The target was a glutaredoxin domain-containing protein from Bacillus.

Target sequence: MNLVMFKTVMCPKCAVISKFLRDQGVTFAVVDAEKQQKLVENFQIMSVPTTILLADDETEIARTTGVNPVELMELIHRLREGEMSNV

Starting nanobody, numbered sequentially along its chain: QVQLQESGGGLVQAGGSLRLSCVASGRISSSDTMVWFRQAPGKERKFVAAIRRSRTVYAESVKGRFTISRDNAKNTVHLQMNSLKPEDTAVYYCHSDVPGSPDDYWGKGTQVTVSS

Predicted structure:
């Protein structure tokens, strides 16, 4: 599982989310929504920031938009459970 | 548009307690996420606590000491801060993310100073 954040260059809310994720010790990928139009269309990104939890096959498991630490922590917990390889 | 006003800050000795309040001028609901952030002098703004519906999330540094709560009848969110440490000294900001708005409005904040 991977976390991906869709952002634009000028995105103050995206900076808040990046800081939150780094403070949680989470590795995440960043997608520039202005340059990666096919990804934006594929995931139907309607606003930034949008943070998506992807399965290993790149299918969407869950998402949150905007500055929402409650939902972000839910994504992080799921990410960490998957990395533990529980049976 | 939602306007947020923080209050309840002050000077307190280490080990003491303070209760912060954040009053919204517009309507808020339990499904809106309300967040407390803090900013110490010369540092970046950091997450403290958030509440949405009945779920709460805390920064590790405040877990067990701080409690966030919401009173929807009064459009108010509280942060109860116990066992305060000098490291908790900061300006505390209340935030609500409004969908579809480009607003980055953070209230004026309320100063909390914890002396040793």
């Amino acid at each position: 599982m991977n976390l991906v954040m869709f952002k634009t260059v000028m995105c103050p809310k995206c900076a808040v989310i990046s800081k939150f994720l780094r403070d949680q010790g989470v590795t995440f990928a960043v997608v520039d929504a202005e340059k990666q139009q096919k990804l934006v269309e594929n995931f139907q990104i309607m606003s930034v920031p949008t943070t998506i939890l992807l399965a290993d096959d790149e299918t969407e498991i869950a998402r949150t938009t905007g500055v929402n630490p409650v939902e972000l922590m839910e994504l992080i917990h799921r990410l960490r459970e998957g990395e533990m390889s529980n049976v | 548009q939602v306007q947020l006003q923080e209050s309840g800050g002050g000077l307190v000795q280490a080990g003491g307690s303070l209760r912060l309040s954040c009053v919204a001028s517009g309507r808020i609901s339990s499904s809106d996420t309300m967040v407390w952030f803090r900013q110490a002098p010369g540092k970046e703004r950091k997450f403290v606590a958030a509440i949405r519906r009945s779920r709460t999330v805390y920064a590790e540094s405040v877990k067990g000491r701080f409690t966030i709560s919401r009173d929807n009848a009064k459009n108010t969110v509280h942060l109860q801060m116990n066992s305060l440490k000098p490291e908790d000294t900061a300006v505390y900001y209340c935030h609500s993310d409004v969908p579809g708005s480009p607003d980055d409005y953070w209230g004026k904040g309320t100063q909390v100073t914890v002396s040793s």

All structures and effects on binding described here were computed predictions, and none was measured.

Val57Met, in the binder's CDR2, made the modelled interface deteriorate sharply relative to the starting design. Valine had rested against Val70 and Met73 on a target helix, whereas the methionine variant could not be placed on the target with confidence. Both side chains are hydrophobic, so the longer, more flexible methionine may simply have been the wrong shape for this patch.

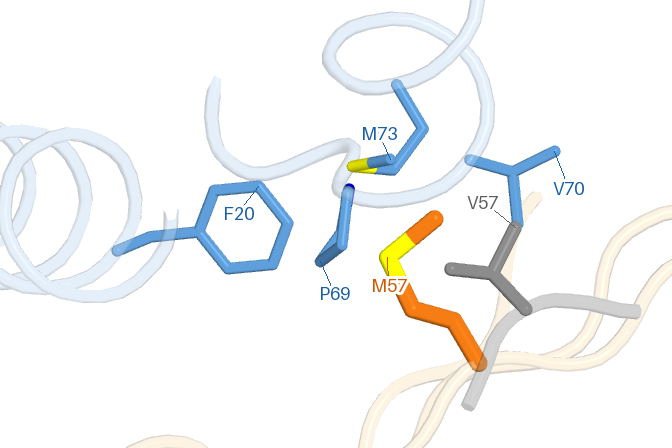
Val57Met is shown near target Phe20, Pro69, Val70 and Met73, with the old side chain in gray, the new one in orange and target residues in blue. In every panel, a dashed line is a polar contact in that particular model; the discussion ignores those that don't recur across predictions.

The CDR1 swap Thr33Val was predicted to diminish binding greatly. Threonine had lain against Asn68 in a target loop and formed a hydrogen bond with it; with valine, no reliable binding arrangement emerged. Valine has nearly the shape of threonine but carries a methyl in place of the hydroxyl, which suggested that the hydrogen bond mattered.

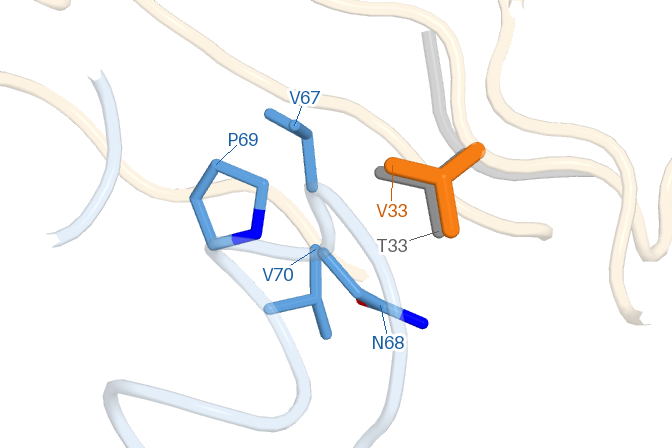
Thr33Val is shown with target Val67, Asn68, Pro69 and Val70.

Ser101Gln, in CDR3, left the modelled interface about as good as before. Serine had made a backbone hydrogen bond to target Lys13, while glutamine kept no consistent contact with the target. That bond appeared dispensable in this setting, and the starting sequence remained the best design so far.

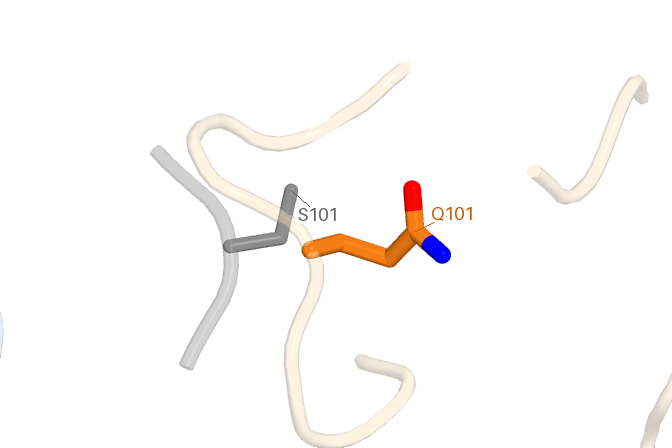
Ser101Gln is shown with the old binder laid onto the new pose and no target residue near enough to draw.

With Asp97Thr, also in CDR3, the modelled interface deteriorated severely. Aspartate had fitted against Gly66 and Val67 of the target loop, but the variant's position on the target was uncertain. Threonine removes the negative charge and branches close to the backbone, and either change could have spoiled the fit.

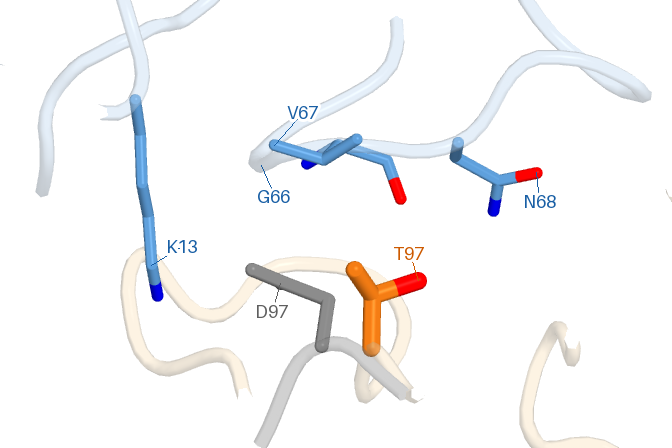
Asp97Thr is laid onto the earlier design's pose beside target Lys13, Gly66, Val67 and Asn68.

Predicted binding was essentially unchanged by Arg55Lys in CDR2. Like arginine, lysine leaned on target Val70 and formed a salt bridge with target Glu74. Either long, positively charged side chain seemed able to serve here, and the swap was not carried forward.

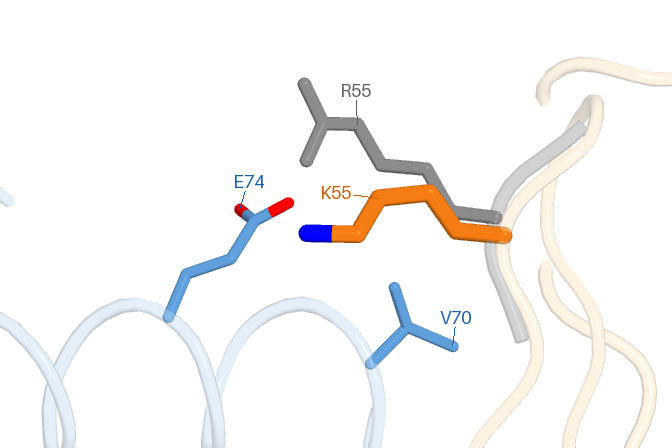
Arg55Lys is shown with target Val70 and Glu74.

Asp103Tyr, in CDR3, was predicted to boost binding and gave the best design so far. Both the old and the new residue only grazed target Lys13, but binder Asp97 gained a hydrogen bond to the backbone of target Val67. The benefit may therefore have been indirect, arising from a shift in how CDR3 sat against the target loop.

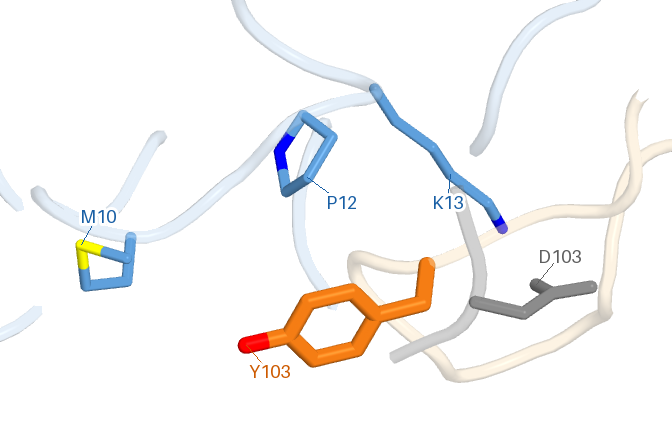
Asp103Tyr is shown near target Met10, Pro12 and Lys13, with the old binder laid onto the new pose.

Arg55Thr + Pro102Ile + Tyr103Ser caused a large deterioration of the modelled interface. In the best design so far, binder Arg55 had formed a salt bridge with target Glu74, while Pro102 and Tyr103 in CDR3 had lightly brushed target Lys13. The variant yielded no dependable complex. Threonine cannot supply that salt bridge, but the loss could not be separated from the effects of replacing a rigid proline and the newly acquired tyrosine.

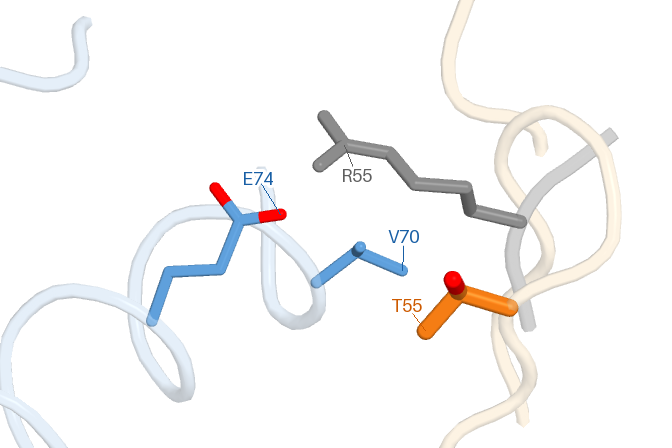
The Arg55Thr swap is shown with target Val70 and Glu74.

The design carrying Arg52Lys + Arg55Leu + Ser101Arg was predicted to diminish binding substantially. Beforehand, Arg52 in CDR2 had touched target Val70 and paired with target Glu71, binder Arg55 had paired with target Glu74, and binder Ser101 had made a backbone hydrogen bond to target Lys13. The variant could not be docked reliably. Removing a positive charge opposite Glu74 or adding one near Lys13 could have been unfavorable, although no single swap could be blamed.

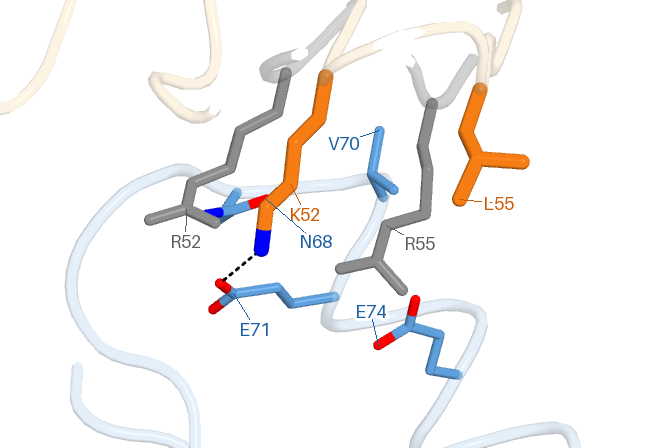
Arg52Lys and Arg55Leu are shown with target Asn68, Val70, Glu71 and Glu74.

Asp104Gln, in CDR3, improved the modelled interface and joined Asp103Tyr in the best design so far. Glutamine lay against target Lys13 as aspartate had. In addition, binder Asp97 now reached that lysine, and binder Tyr103 formed a backbone hydrogen bond to it. Removing a negative charge beside a lysine might seem costly, but the neutral amide may have let the rest of CDR3 settle more closely around it.

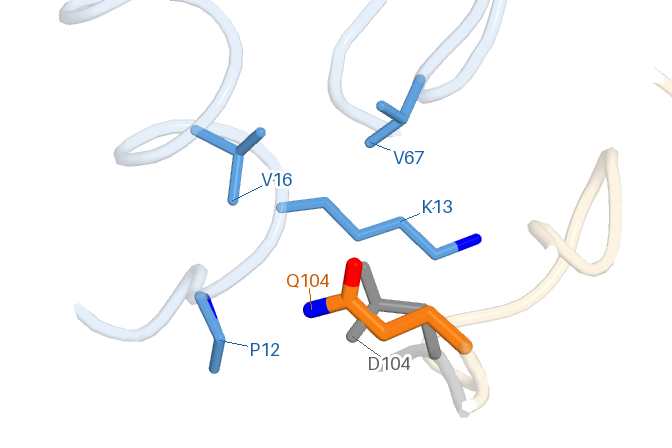
Asp104Gln is shown with target Pro12, Lys13, Val16 and Val67.

Arg52Lys + Val98Glu + Ser101Thr was predicted to boost binding, and all three swaps were carried forward. Binder Lys52 kept the contact with target Val70 and formed a salt bridge with target Glu71, which arginine had made earlier but lacked in the preceding best design. In CDR3, Glu98 and Thr101 retained their predecessors' backbone hydrogen bonds to target Lys13. The salt bridge was a plausible contributor, as was the added negative charge near Lys13, but none of these swaps was tested alone.

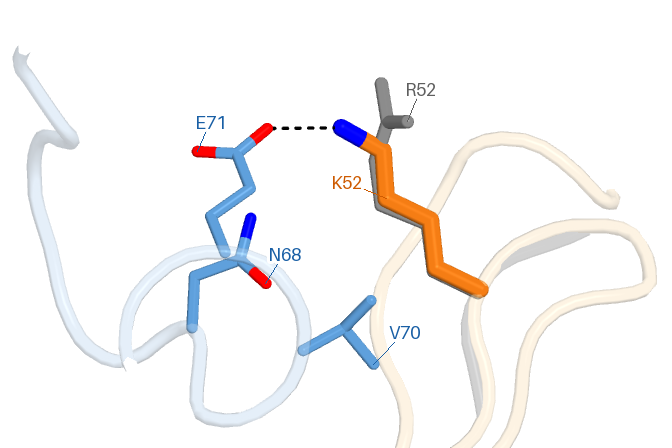
The Arg52Lys swap is shown with target Asn68, Val70 and Glu71.

After Tyr103Trp, the modelled interface deteriorated markedly. Tryptophan preserved the backbone hydrogen bond that tyrosine had made to target Lys13, so the contacts did not explain the result. The bulkier ring system may have been harder to accommodate within CDR3.

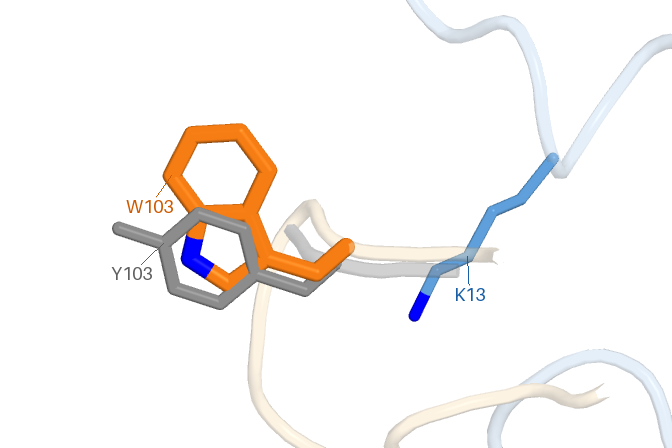
Tyr103Trp is shown beside target Lys13.

Together, Thr33Ser + Asp97Glu + Pro102Tyr were predicted to diminish binding greatly. Locally, little changed: binder Ser33 still bonded to target Asn68, and binder Tyr102, like proline, only skimmed target Lys13. Binder Glu97 kept aspartate's salt bridge to that lysine and its contacts with target Gly66 and Val67, including the hydrogen bond, but no longer nestled against the lysine.

Elsewhere, the binder lost the contacts of Arg55 with target Val70 and of Val57 with target Pro69, along with the backbone hydrogen bond from Glu98 to target Lys13. It gained contacts from Phe37 to target Val67 and from Lys52 to target Glu71, and a salt bridge from Glu44 to target Arg22. This pattern suggested an unfavorable shift of the whole binder, which this design could not assign to one swap.

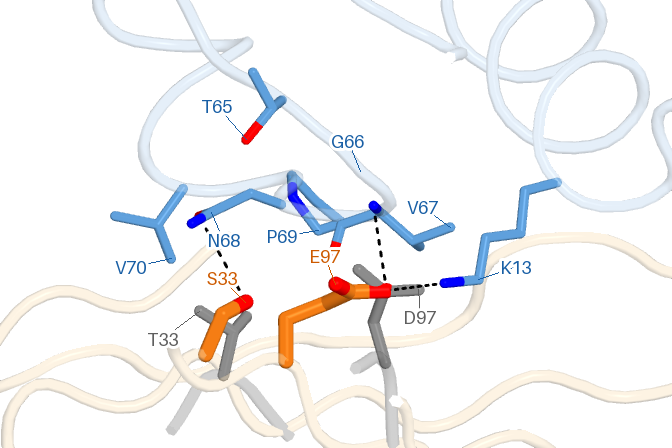
Asp97Glu and Thr33Ser are shown with target Lys13 and the stretch from Thr65 to Val70.

Pro102Glu made no appreciable difference to predicted binding. Glutamate, like proline, had only marginal contact with target Lys13, so an opposite charge at this edge of the interface apparently offered little. Proline stayed in the best design so far.

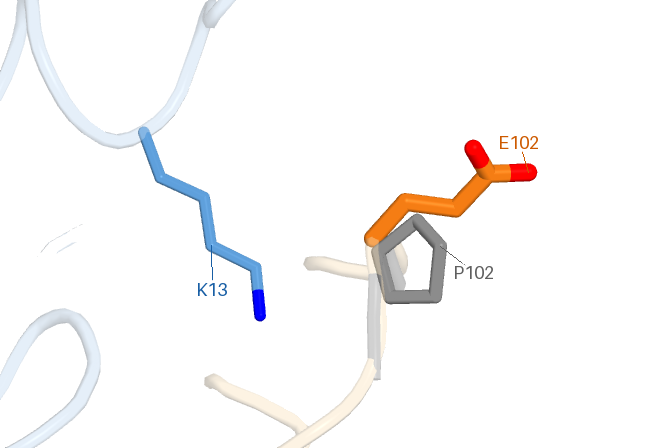
Pro102Glu is shown beside target Lys13.

With Val57Ile + Pro102Asp + Gln104Tyr, the modelled interface deteriorated steeply. Binder Ile57 covered target Pro69, Val70 and Met73 just as valine had, and binder Asp102 remained at the fringe of target Lys13. Binder Tyr104 kept glutamine's contact with that lysine and also reached target Pro12. These contacts gave no clear reason for the decline, although extra bulk at position 57 or 104 was a possible cause.

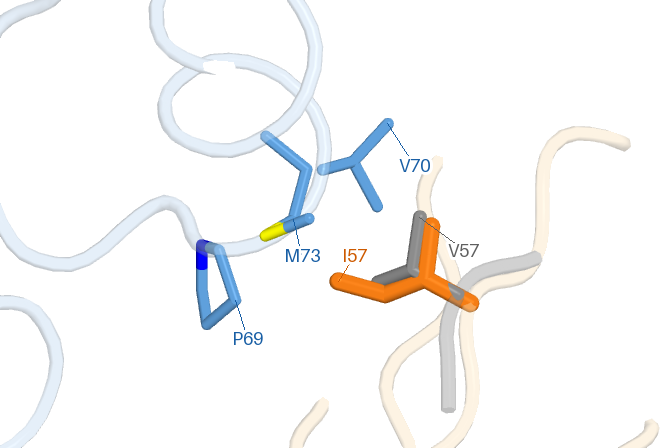
The Val57Ile swap is shown with target Pro69, Val70 and Met73.

Asp97Glu on its own was predicted to diminish binding severely. Aspartate had been tucked against target Lys13, Gly66 and Val67, forming a salt bridge with the lysine and a hydrogen bond with the valine's backbone. With glutamate, no trustworthy placement was found. Because the charge was preserved, the extra methylene group was the likely problem, and it may also have contributed to the earlier decline with Thr33Ser + Asp97Glu + Pro102Tyr.

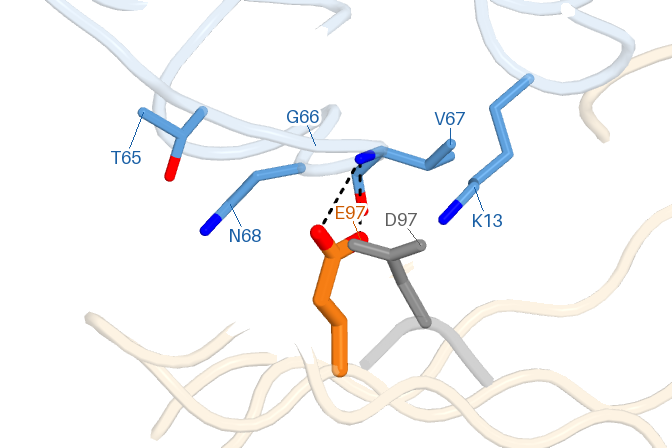
Asp97Glu is shown with target Lys13, Thr65, Gly66, Val67 and Asn68.

Asp97Gln led to a major deterioration of the modelled interface. Where aspartate had linked target Lys13 to the loop at Gly66 and Val67, the glutamine variant had no well-defined binding mode. Glutamine is both longer and uncharged. Taken with the threonine and glutamate results, this suggested that the site favored a short side chain bearing a negative charge.

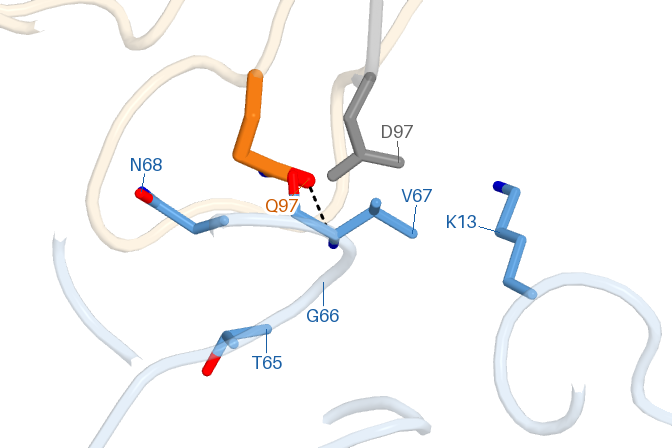
Asp97Gln is shown with target Lys13 and residues Thr65 to Asn68.

The best design overall carried Arg52Lys + Val98Glu + Ser101Thr + Asp103Tyr + Asp104Gln. Its interface was modelled with confidence and was greatly improved over that of the starting nanobody.

Final sequence: QVQLQESGGGLVQAGGSLRLSCVASGRISSSDTMVWFRQAPGKERKFVAAIKRSRTVYAESVKGRFTISRDNAKNTVHLQMNSLKPEDTAVYYCHSDEPGTPYQYWGKGTQVTVSS

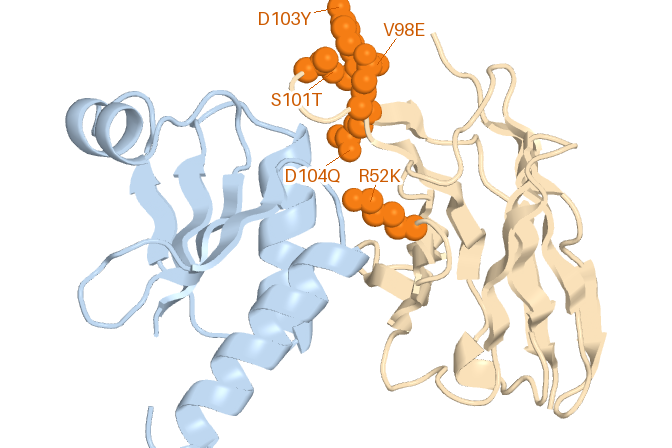
The whole final complex is shown with the target in pale blue, the binder in pale orange and the side chains that differ from the start as orange spheres.

For this target, the predictions favored a binder that engaged Lys13, the loop from Gly66 to Asn68 and the helix from Pro69 to Glu74. Aspartate at binder position 97 connected the lysine to the loop, and threonine at 33 supplied a hydrogen bond to target Asn68. A compact valine at 57 suited the helix's hydrophobic face, supported by binder Val35, Phe47 and Ala50 around target Pro69, although those three were never varied. Long, positive side chains at 52 and 55 matched target Glu71 and Glu74. Around target Lys13, the favored CDR3 offered backbone hydrogen bonds from positions 98, 101 and 103, with tyrosine at 103 and neutral glutamine at 104.

The predictions argued against lengthening or neutralizing binder Asp97, removing the hydroxyl at 33, or placing methionine at 57 or tryptophan at 103. Loss of the positive charge at 55 also looked risky, though it was seen only alongside other swaps. Positions 101 and 102 each tolerated a single polar swap with no predicted gain.